# Mutating a nanobody against the carrier domain of VlmS

The target is the carrier domain of the nonribosomal peptide synthetase VlmS from Lecanicillium sp.

Target sequence: SSMSTVEQELRQIWSKVLDVPLRSVTYSANFFSLGGDSITAMQVVSACRARGIIVTVRKVLDCQTIPQLALAAESQA

Starting nanobody, numbered sequentially along the chain: QVQLVESGGGLVQAGGTLKLSCAASGSISSLHRVAWYRQAPGKQRELVASIFINGVIFYADSVKGRFTISKDNAENTLYLRMNSLKPEDTAVYYCKATLFEGLVRYDYWGQGTQVTVSS

Folding the sequences together gives this model.
Amino acid sequence: SSMSTVEQELRQIWSKVLDVPLRSVTYSANFFSLGGDSITAMQVVSACRARGIIVTVRKVLDCQTIPQLALAAESQA
Amino acid sequence: QVQLVESGGGLVQAGGTLKLSCAASGSISSLHRVAWYRQAPGKQRELVASIFINGVIFYADSVKGRFTISKDNAENTLYLRMNSLKPEDTAVYYCKATLFEGLVRYDYWGQGTQVTVSS
């Protein structure tokens, strides 16, 4: 698998926060197209922190796919 | 508290059409997400379709093109129009609503309505 540990965690977080099947959270899926908004972005940040992943709300809203957000989170570390 | 009551289920032949309704107590327009789920015997409950407060609609792949989710804010009712029904659509269909009060999430479920599609 080419999917990183951070990407795997983010997929799980999005699935739970957005209440969509994990299989629907593909690496090309768009946060907003899955129903994401500023409220769910804050939920994602909180869930990420619980797993040791540090991202801002702005990064969640700006990095609209799993690979994009994972890259932003890994760059900050 | 949001109360949800489903109706419109029944027995239908394959290829048929049904329209499910879910009456919500209070304003459906303020709910962050409203959705239909279904559970077939021996299977896990699965998402069928949802509408988010921002207007985004999601459909499960298995029903896309055949089912239409909609809501009527004036009547506080969520609908699911099911066309081209197949025996594998047989399930109890549940209405779900999600409300955010600040950052606190509340999920509400209806009691379900049975849909049976005969071959």
């Amino acid at each position: 698998s080419s999917m990183s540990t951070v990407e795997q965690e983010l997929r799980q977080i999005w699935s739970k926060v957005l209440d969509v099947p994990l299989r629907s959270v593909t690496y090309s899926a768009n946060f907003f197209s899955l129903g994401g908004d500023s409220i769910t972005a804050m939920q994602v940040v909180s869930a990420c922190r619980a797993r040791g992943i540090i991202v801002t709300v702005r990064k969640v809203l700006d990095c609209q796919t799993i690979p994009q957000l994972a890259l932003a989170a890994e760059s900050q570390a | 508290q949001v109360q949800l009551v489903e109706s419109g289920g029944g027995l239908v032949q394959a290829g048929g059409t049904l329209k499910l309704s879910c009456a919500a107590s209070g304003s459906i327009s303020s709910l962050h997400r409203v959705a239909w789920y279904r559970q077939a015997p021996g299977k896990q409950r699965e998402l069928v379709a949802s509408i988010f407060i921002n207007g985004v609609i999601f459909y499960a792949d298995s029903v896309k093109g055949r089912f239409t989710i909609s809501k009527d804010n004036a009547e506080n009712t969520l609908y699911l129009r099911m066309n081209s029904l197949k025996p594998e659509d047989t399930a109890v269909y549940y209405c779900k609503a999600t409300l955010f009060e600040g950052l606190v999430r509340y999920d509400y479920w209806g009691q379900g309505t049975q849909v049976t599609v005969s071959s």

Every structure and binding effect described here is a computed prediction, not a measurement.

## Variant 1: arginine 33 to serine

The binder's Arg33, in CDR1, lies against target Asp19, forming a salt bridge with it and a hydrogen bond to its backbone. With serine there, predicted binding is much weaker, and the starting design remains the parent. No reliable pose emerges, probably because serine is too short to reach that acidic loop residue and has no charge to offer it.

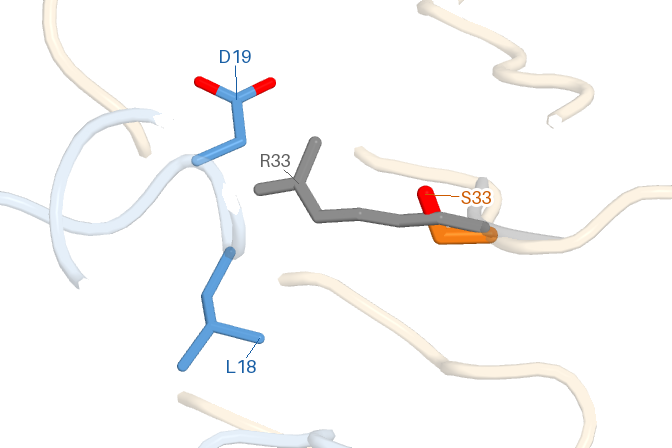
Arginine 33 to serine, overlaid on the parent's pose near target Leu18 and Asp19, with the old side chain gray, the new one orange and the target blue. In every panel, a dashed line is a polar contact in that particular model; the text counts only contacts that most of the models share.

## Variant 2: arginine 33 to isoleucine, asparagine 54 to leucine, phenylalanine 58 to aspartate

Arg33 pairs with target Asp19. In CDR2, Asn54 grazes target Gly35, Gly36 and Asp37, while Phe58 rests on target Pro21 and Ser24. The combination is predicted to impair binding severely and is discarded. The binder's placement becomes uncertain. Isoleucine cannot supply the polar contacts of Arg33, but any of the three mutations could contribute.

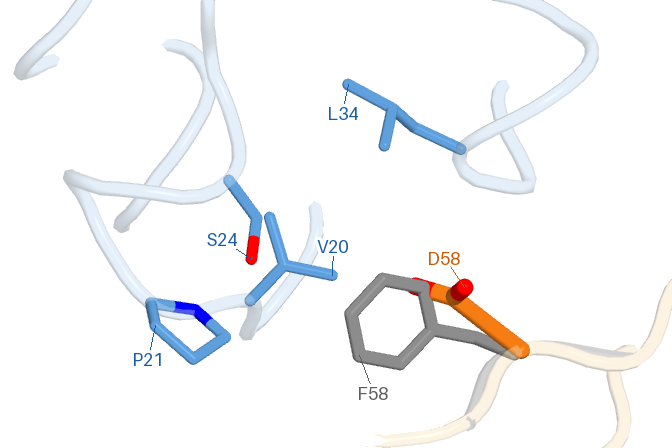
Phenylalanine 58 to aspartate, overlaid on the parent's pose near target Val20, Pro21, Ser24 and Leu34.

## Variant 3: histidine 32 to arginine

His32, in CDR1, sits against target Asp37 and hydrogen-bonds to it. Arginine is predicted to destabilize the complex greatly, so histidine stays. There is no trustworthy pose to inspect. A positive charge beside an aspartate sounds attractive, but the long side chain may not fit where the compact ring does.

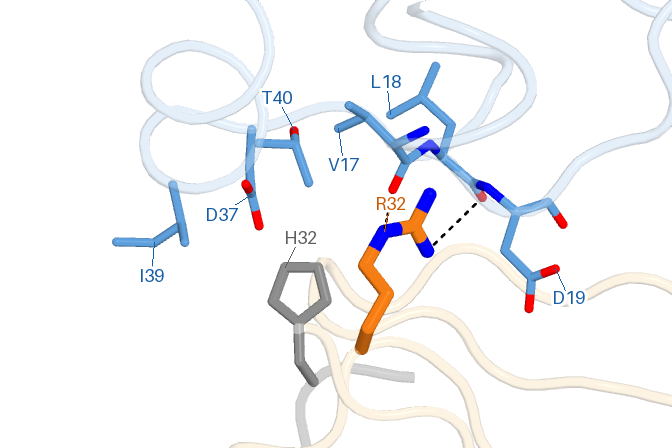
Histidine 32 to arginine, with target residues including Asp19, Asp37, Ile39 and Thr40.

## Variant 4: histidine 32 to tyrosine, leucine 103 to isoleucine

His32 binds target Asp37. Leu103, in CDR3, contacts target Met42 and hydrogen-bonds through its backbone to target Gln43. Predicted binding is far weaker, without a dependable pose, and neither mutation is kept. Tyrosine may be too long for the histidine's site, or isoleucine's branch near the backbone may disturb CDR3.

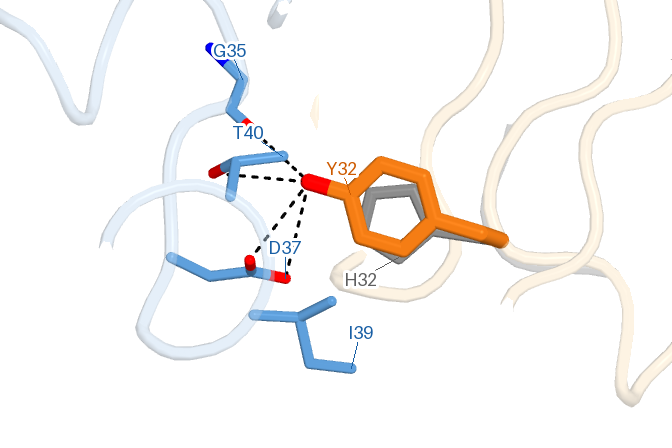
Histidine 32 to tyrosine, with target Gly35, Asp37, Ile39 and Thr40.

## Variant 5: phenylalanine 52 to alanine

The ring of Phe52, in CDR2, covers target Leu34 and Gly35. Alanine is predicted to impair binding, and the parent stands.

Ala52 only brushes Gly35, and the interface shifts. Arg33 trades its hydrogen bond to the backbone of target Asp19 for one to that of Leu18, which it also leans on. Framework Leu47 gains target Pro21, and Phe58 loses target Ser24. A methyl group probably leaves too little contact with the Leu34–Gly35 patch.

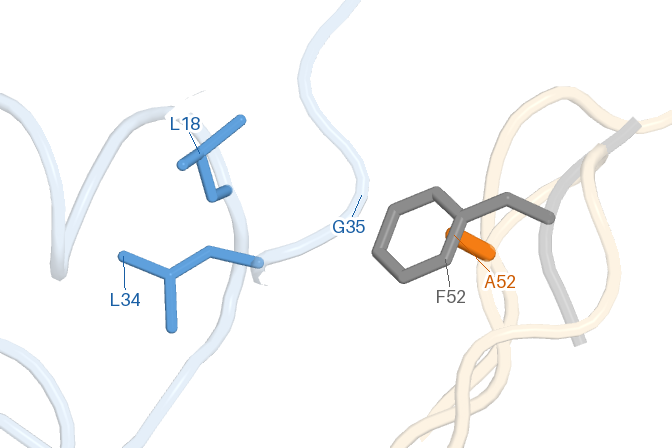
Phenylalanine 52 to alanine, with target Leu18, Leu34 and Gly35.

## Variant 6: phenylalanine 52 to leucine

Here leucine replaces the ring that lies over target Leu34 and Gly35. Predicted binding is much weaker, so Phe52 stays. The complex cannot be modelled with confidence. Hydrophobicity alone is apparently insufficient, although the contacts do not explain why leucine fares worse than alanine.

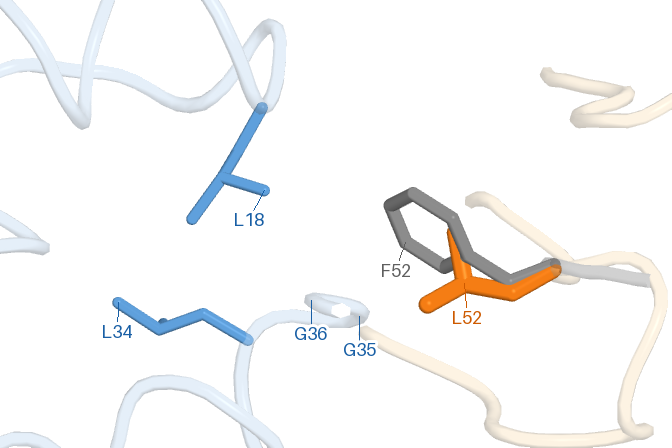
Phenylalanine 52 to leucine, overlaid on the parent's pose near target Leu18, Leu34, Gly35 and Gly36.

## Variant 7: isoleucine 53 to valine, asparagine 54 to phenylalanine

Both CDR2 residues make only light contact, Ile53 with target Asp37 and Asn54 with target Gly35 through Asp37. The pair is predicted to destabilize the complex markedly and is dropped. No convincing pose results. A bulky nonpolar ring may suit that loop's exposed backbone and carboxylate poorly, though the valine could also matter.

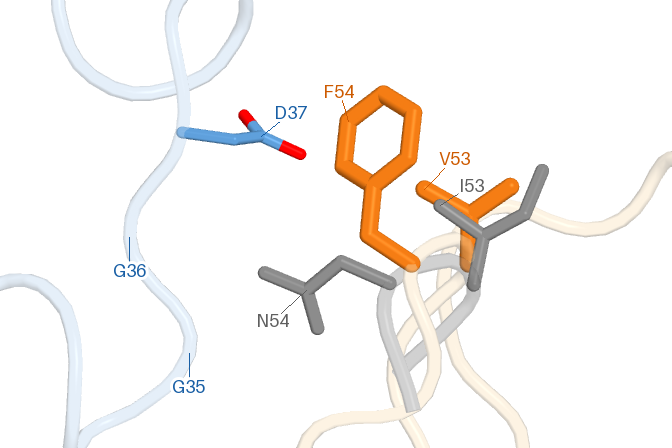
Asparagine 54 to phenylalanine and isoleucine 53 to valine, with target Gly35, Gly36 and Asp37.

## Variant 8: phenylalanine 52 to tryptophan, asparagine 54 to threonine, leucine 103 to asparagine

Phe52 and Asn54 face the target around Gly35, while Leu103 meets target Met42 and Gln43. Together the mutations are predicted to impair binding badly, leaving the parent unchanged. The binding mode is unresolved. Tryptophan could crowd the loop, and asparagine is a poor partner for a greasy methionine, but the effects cannot be separated.

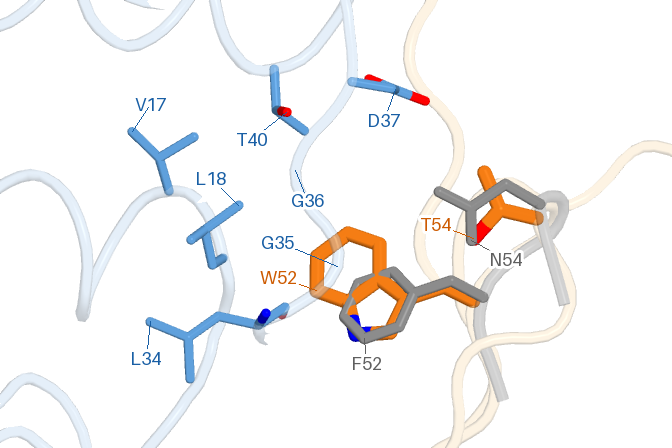
Phenylalanine 52 to tryptophan and asparagine 54 to threonine, with target residues including Leu34, Gly35, Gly36 and Asp37.

## Variant 9: phenylalanine 52 to tyrosine, isoleucine 53 to phenylalanine, leucine 103 to tyrosine

Phe52 contacts target Leu34 and Gly35, Ile53 skims target Asp37, and Leu103 rests on target Met42. Predicted binding is far weaker, and all three mutations are set aside. The binder has no credible placement. Each side chain grows, so crowding is a plausible cause.

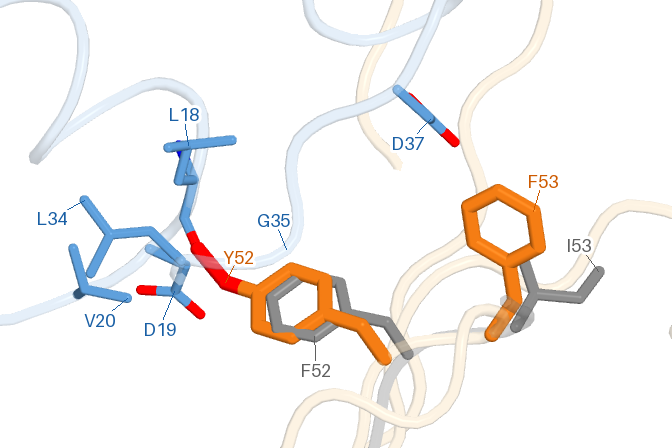
Phenylalanine 52 to tyrosine and isoleucine 53 to phenylalanine, with target residues including Leu34, Gly35 and Asp37.

## Variant 10: arginine 33 to lysine, isoleucine 53 to threonine

Arg33 holds target Asp19 by both side chain and backbone, whereas Ile53 hardly reaches target Asp37. This variant is predicted to destabilize the complex severely and is not adopted. Its pose is unreliable. Lysine keeps the charge, so its different hydrogen-bonding geometry in these surroundings, or the loss of Ile53, may be responsible.

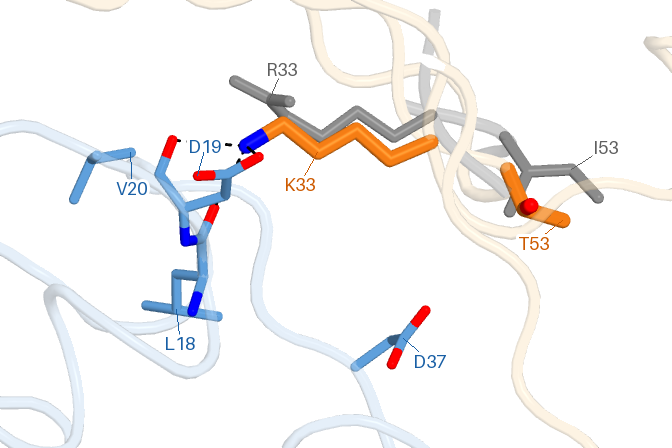
Arginine 33 to lysine and isoleucine 53 to threonine, with target Leu18, Asp19, Val20 and Asp37.

## Variant 11: leucine 103 to isoleucine, arginine 105 to leucine

Leu103 contacts target Met42 and Gln43. Arg105, also in CDR3, forms a salt bridge with target Asp19 and a hydrogen bond to the backbone of target Val17. Predicted binding is much weaker, and the parent is retained. No well-defined pose appears. Leucine cannot make the arginine's polar contacts, a likely cost, though Ile103 may share the blame.

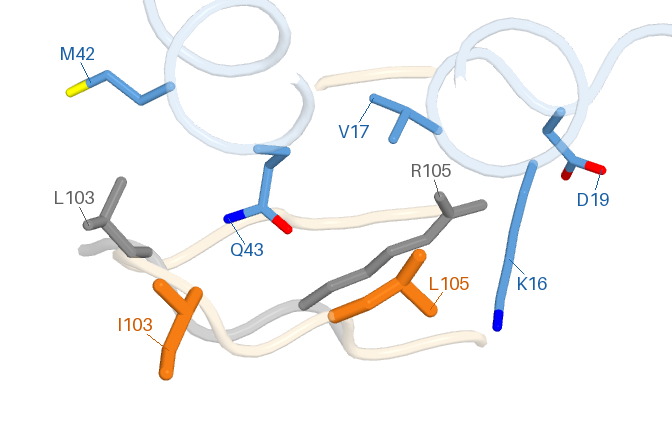
Arginine 105 to leucine and leucine 103 to isoleucine, overlaid on the parent's pose near target Lys16, Val17, Asp19, Met42 and Gln43.

## Variant 12: phenylalanine 58 to leucine

Phe58 lies against target Pro21 and Ser24. Leucine is predicted to improve binding, and this variant becomes the parent.

Leu58 contacts target Leu34 instead, and Asn54 gains a hydrogen bond to the backbone of target Gly36. The smaller side chain finds a hydrophobic partner and may let CDR2 settle more snugly against the target's loop.

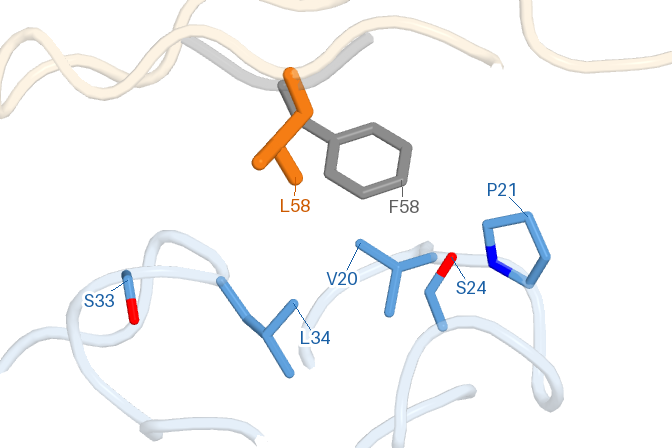
Phenylalanine 58 to leucine, with target residues including Pro21, Ser24 and Leu34.

## Variant 13: histidine 32 to arginine, phenylalanine 52 to asparagine, phenylalanine 100 to methionine

In the new parent, His32 only grazes target Asp37 and Thr40. Phe52 covers target Leu34 and Gly35, and Phe100, in CDR3, rests on target Ile39 and Gln43. The set is predicted to impair binding greatly and is discarded. The pose is again uncertain. Arg32 was very costly by itself in variant 3, so this says little about the other two mutations.

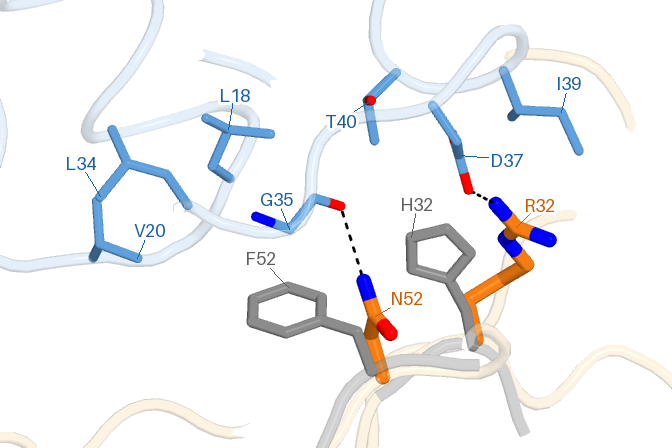
Histidine 32 to arginine and phenylalanine 52 to asparagine, with target residues including Leu34, Gly35, Asp37 and Thr40.

## Variant 14: phenylalanine 52 to aspartate

Phe52 still lies over target Leu34 and Gly35. With aspartate, predicted binding is far weaker, so the parent keeps its ring. No dependable complex is modelled. A carboxylate is costly to bury, cannot donate a hydrogen bond to a backbone carbonyl, and may be repelled by this acidic face of the target.

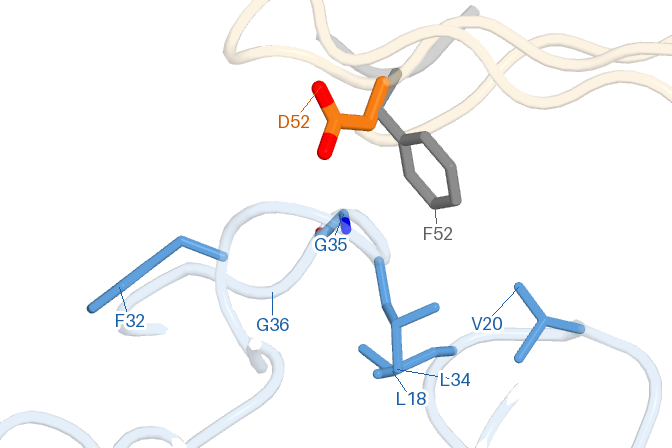
Phenylalanine 52 to aspartate, with target residues including Leu18, Leu34, Gly35 and Gly36.

## Variant 15: phenylalanine 52 to tyrosine, isoleucine 53 to tryptophan, valine 56 to proline

Phe52 and Val56, both in CDR2, contact target Gly35, with Phe52 also on Leu34 and Ile53 just reaching target Asp37. These mutations are predicted to destabilize the complex sharply, and none is carried forward. The binder's position is poorly determined. Added bulk and proline's backbone restriction could each distort CDR2.

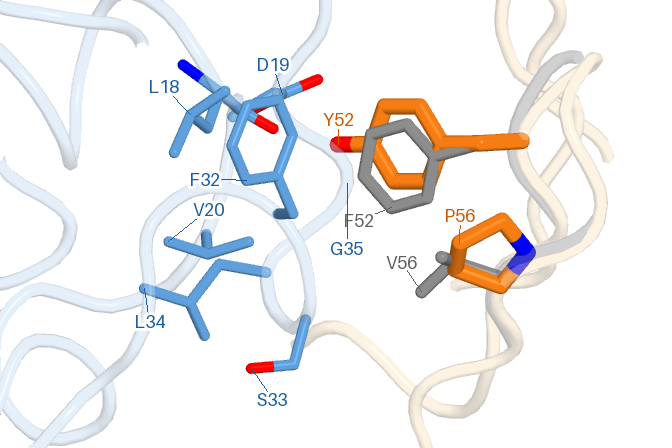
Phenylalanine 52 to tyrosine and valine 56 to proline, overlaid on the parent's pose near target residues including Ser33, Leu34 and Gly35.

## Variant 16: phenylalanine 100 to tyrosine, glycine 102 to serine

In CDR3, Phe100 sits on target Ile39 and Gln43, while Gly102 has no consistent contact with the target. Predicted binding is stronger, and both mutations pass into the new parent.

Tyr100 keeps the same partners, and Ser102 makes no lasting contact, so the contacts do not explain the gain. The hydroxyl may suit a partly polar surface, or serine may make the loop less floppy.

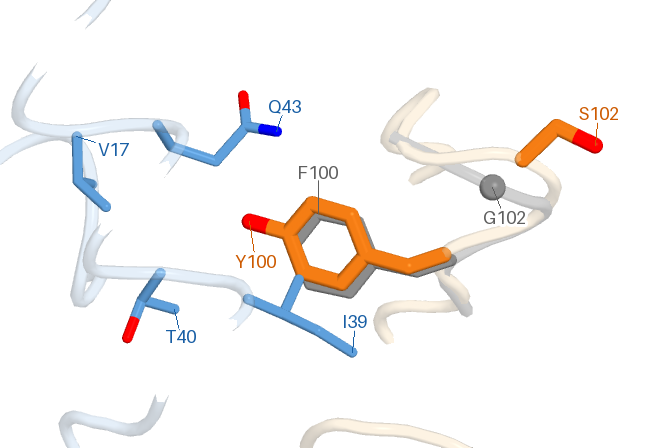
Phenylalanine 100 to tyrosine and glycine 102 to serine, with target Val17, Ile39, Thr40 and Gln43.

## Variant 17: arginine 33 to lysine, phenylalanine 52 to asparagine, threonine 98 to isoleucine

Arg33 pairs with target Asp19, Phe52 covers target Leu34 and Gly35, and Thr98, in CDR3, makes no persistent contact. The combination is predicted to stabilize the complex and becomes the parent.

Lys33 hydrogen-bonds to the backbone of target Leu18 and Asp19, without the old salt bridge. Asn52 hydrogen-bonds to the backbone of target Gly35, and Ile98 now presses against Asp19. Asn54 switches its hydrogen bond from target Gly36 to Asp37, while His32 loses its packing against Asp37.

Backbone hydrogen bonds may compensate for the lost ring, and Ile98 may replace the packing that Arg33 provided. No mutation can be credited alone. Lys33 and Asn52 each appeared in a variant with much weaker predicted binding, so their companions seem to matter.

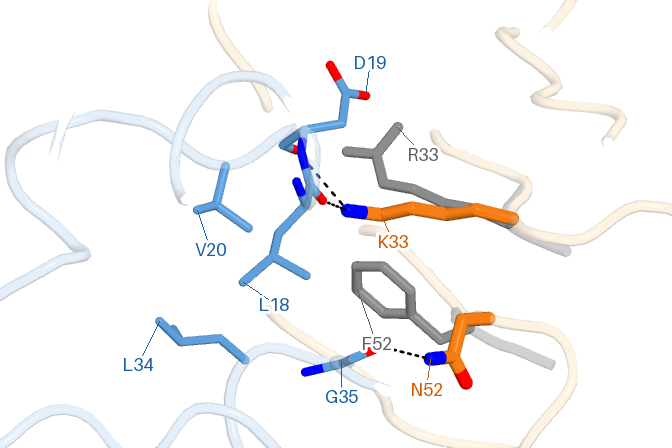
Arginine 33 to lysine and phenylalanine 52 to asparagine, with target Leu18, Asp19, Val20, Leu34 and Gly35.

## Variant 18: arginine 105 to glycine

Arg105 now hydrogen-bonds to the backbone of target Lys16 and Val17 and keeps its salt bridge with Asp19. Glycine is predicted to impair binding severely, so arginine stays. No reliable pose remains. The likely reason is that glycine removes both the charge and the hydrogen-bond donors that hold this helical segment and the adjoining loop.

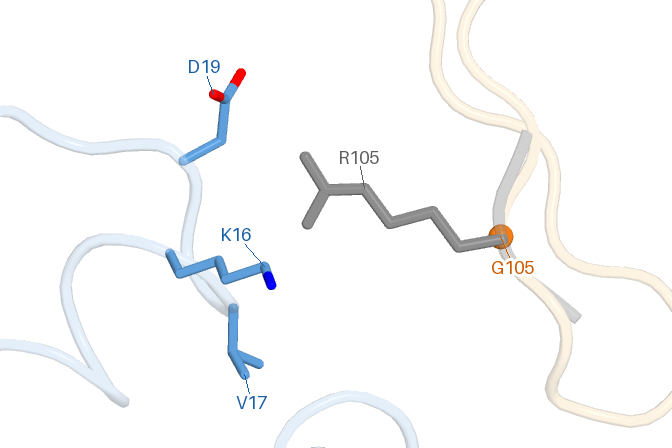
Arginine 105 to glycine, with target Lys16, Val17 and Asp19.

## The resulting design

Variant 17 is the best overall, with a confidently modelled interface and much stronger predicted binding than the starting nanobody. It carries Lys33, Asn52, Leu58, Ile98, Tyr100 and Ser102.

Final sequence: QVQLVESGGGLVQAGGTLKLSCAASGSISSLHKVAWYRQAPGKQRELVASININGVILYADSVKGRFTISKDNAENTLYLRMNSLKPEDTAVYYCKAILYESLVRYDYWGQGTQVTVSS

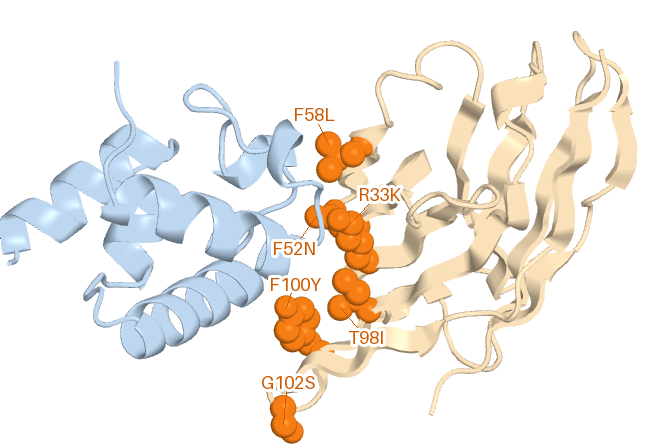
The whole final complex, with the target pale blue, the binder pale orange and side chains that differ from the start as orange spheres.

## What this target wants from a binder

The predictions favor surrounding target Asp19 with positive charges and hydrogen-bond donors. Binder Lys96 and Arg105 form salt bridges with it, framework Tyr37 hydrogen-bonds to it, and Ile98 packs alongside. Position 33 appears to need a long basic side chain that reaches the neighboring backbone.

At the target's Gly35–Asp37 loop, the best design uses compact polar residues: His32, Asn52 and Asn54. Position 52 works as phenylalanine, or as asparagine in the company of Lys33 and Ile98.

Hydrophobic contacts complete the site. Binder Leu47 meets target Pro21, Val56 meets Gly35, and Leu58, favored over phenylalanine, meets Leu34. An aromatic ring at 100 and leucine at 103 cover the helix bearing target Ile39, Met42 and Gln43.

The predictions argue against arginine at 32, serine at 33, glycine at 105, and alanine, leucine or aspartate at 52. Larger rings in CDR2 and replacements of Ile53 or Leu103 also fare poorly, but only ever in combinations, so those cautions are less certain.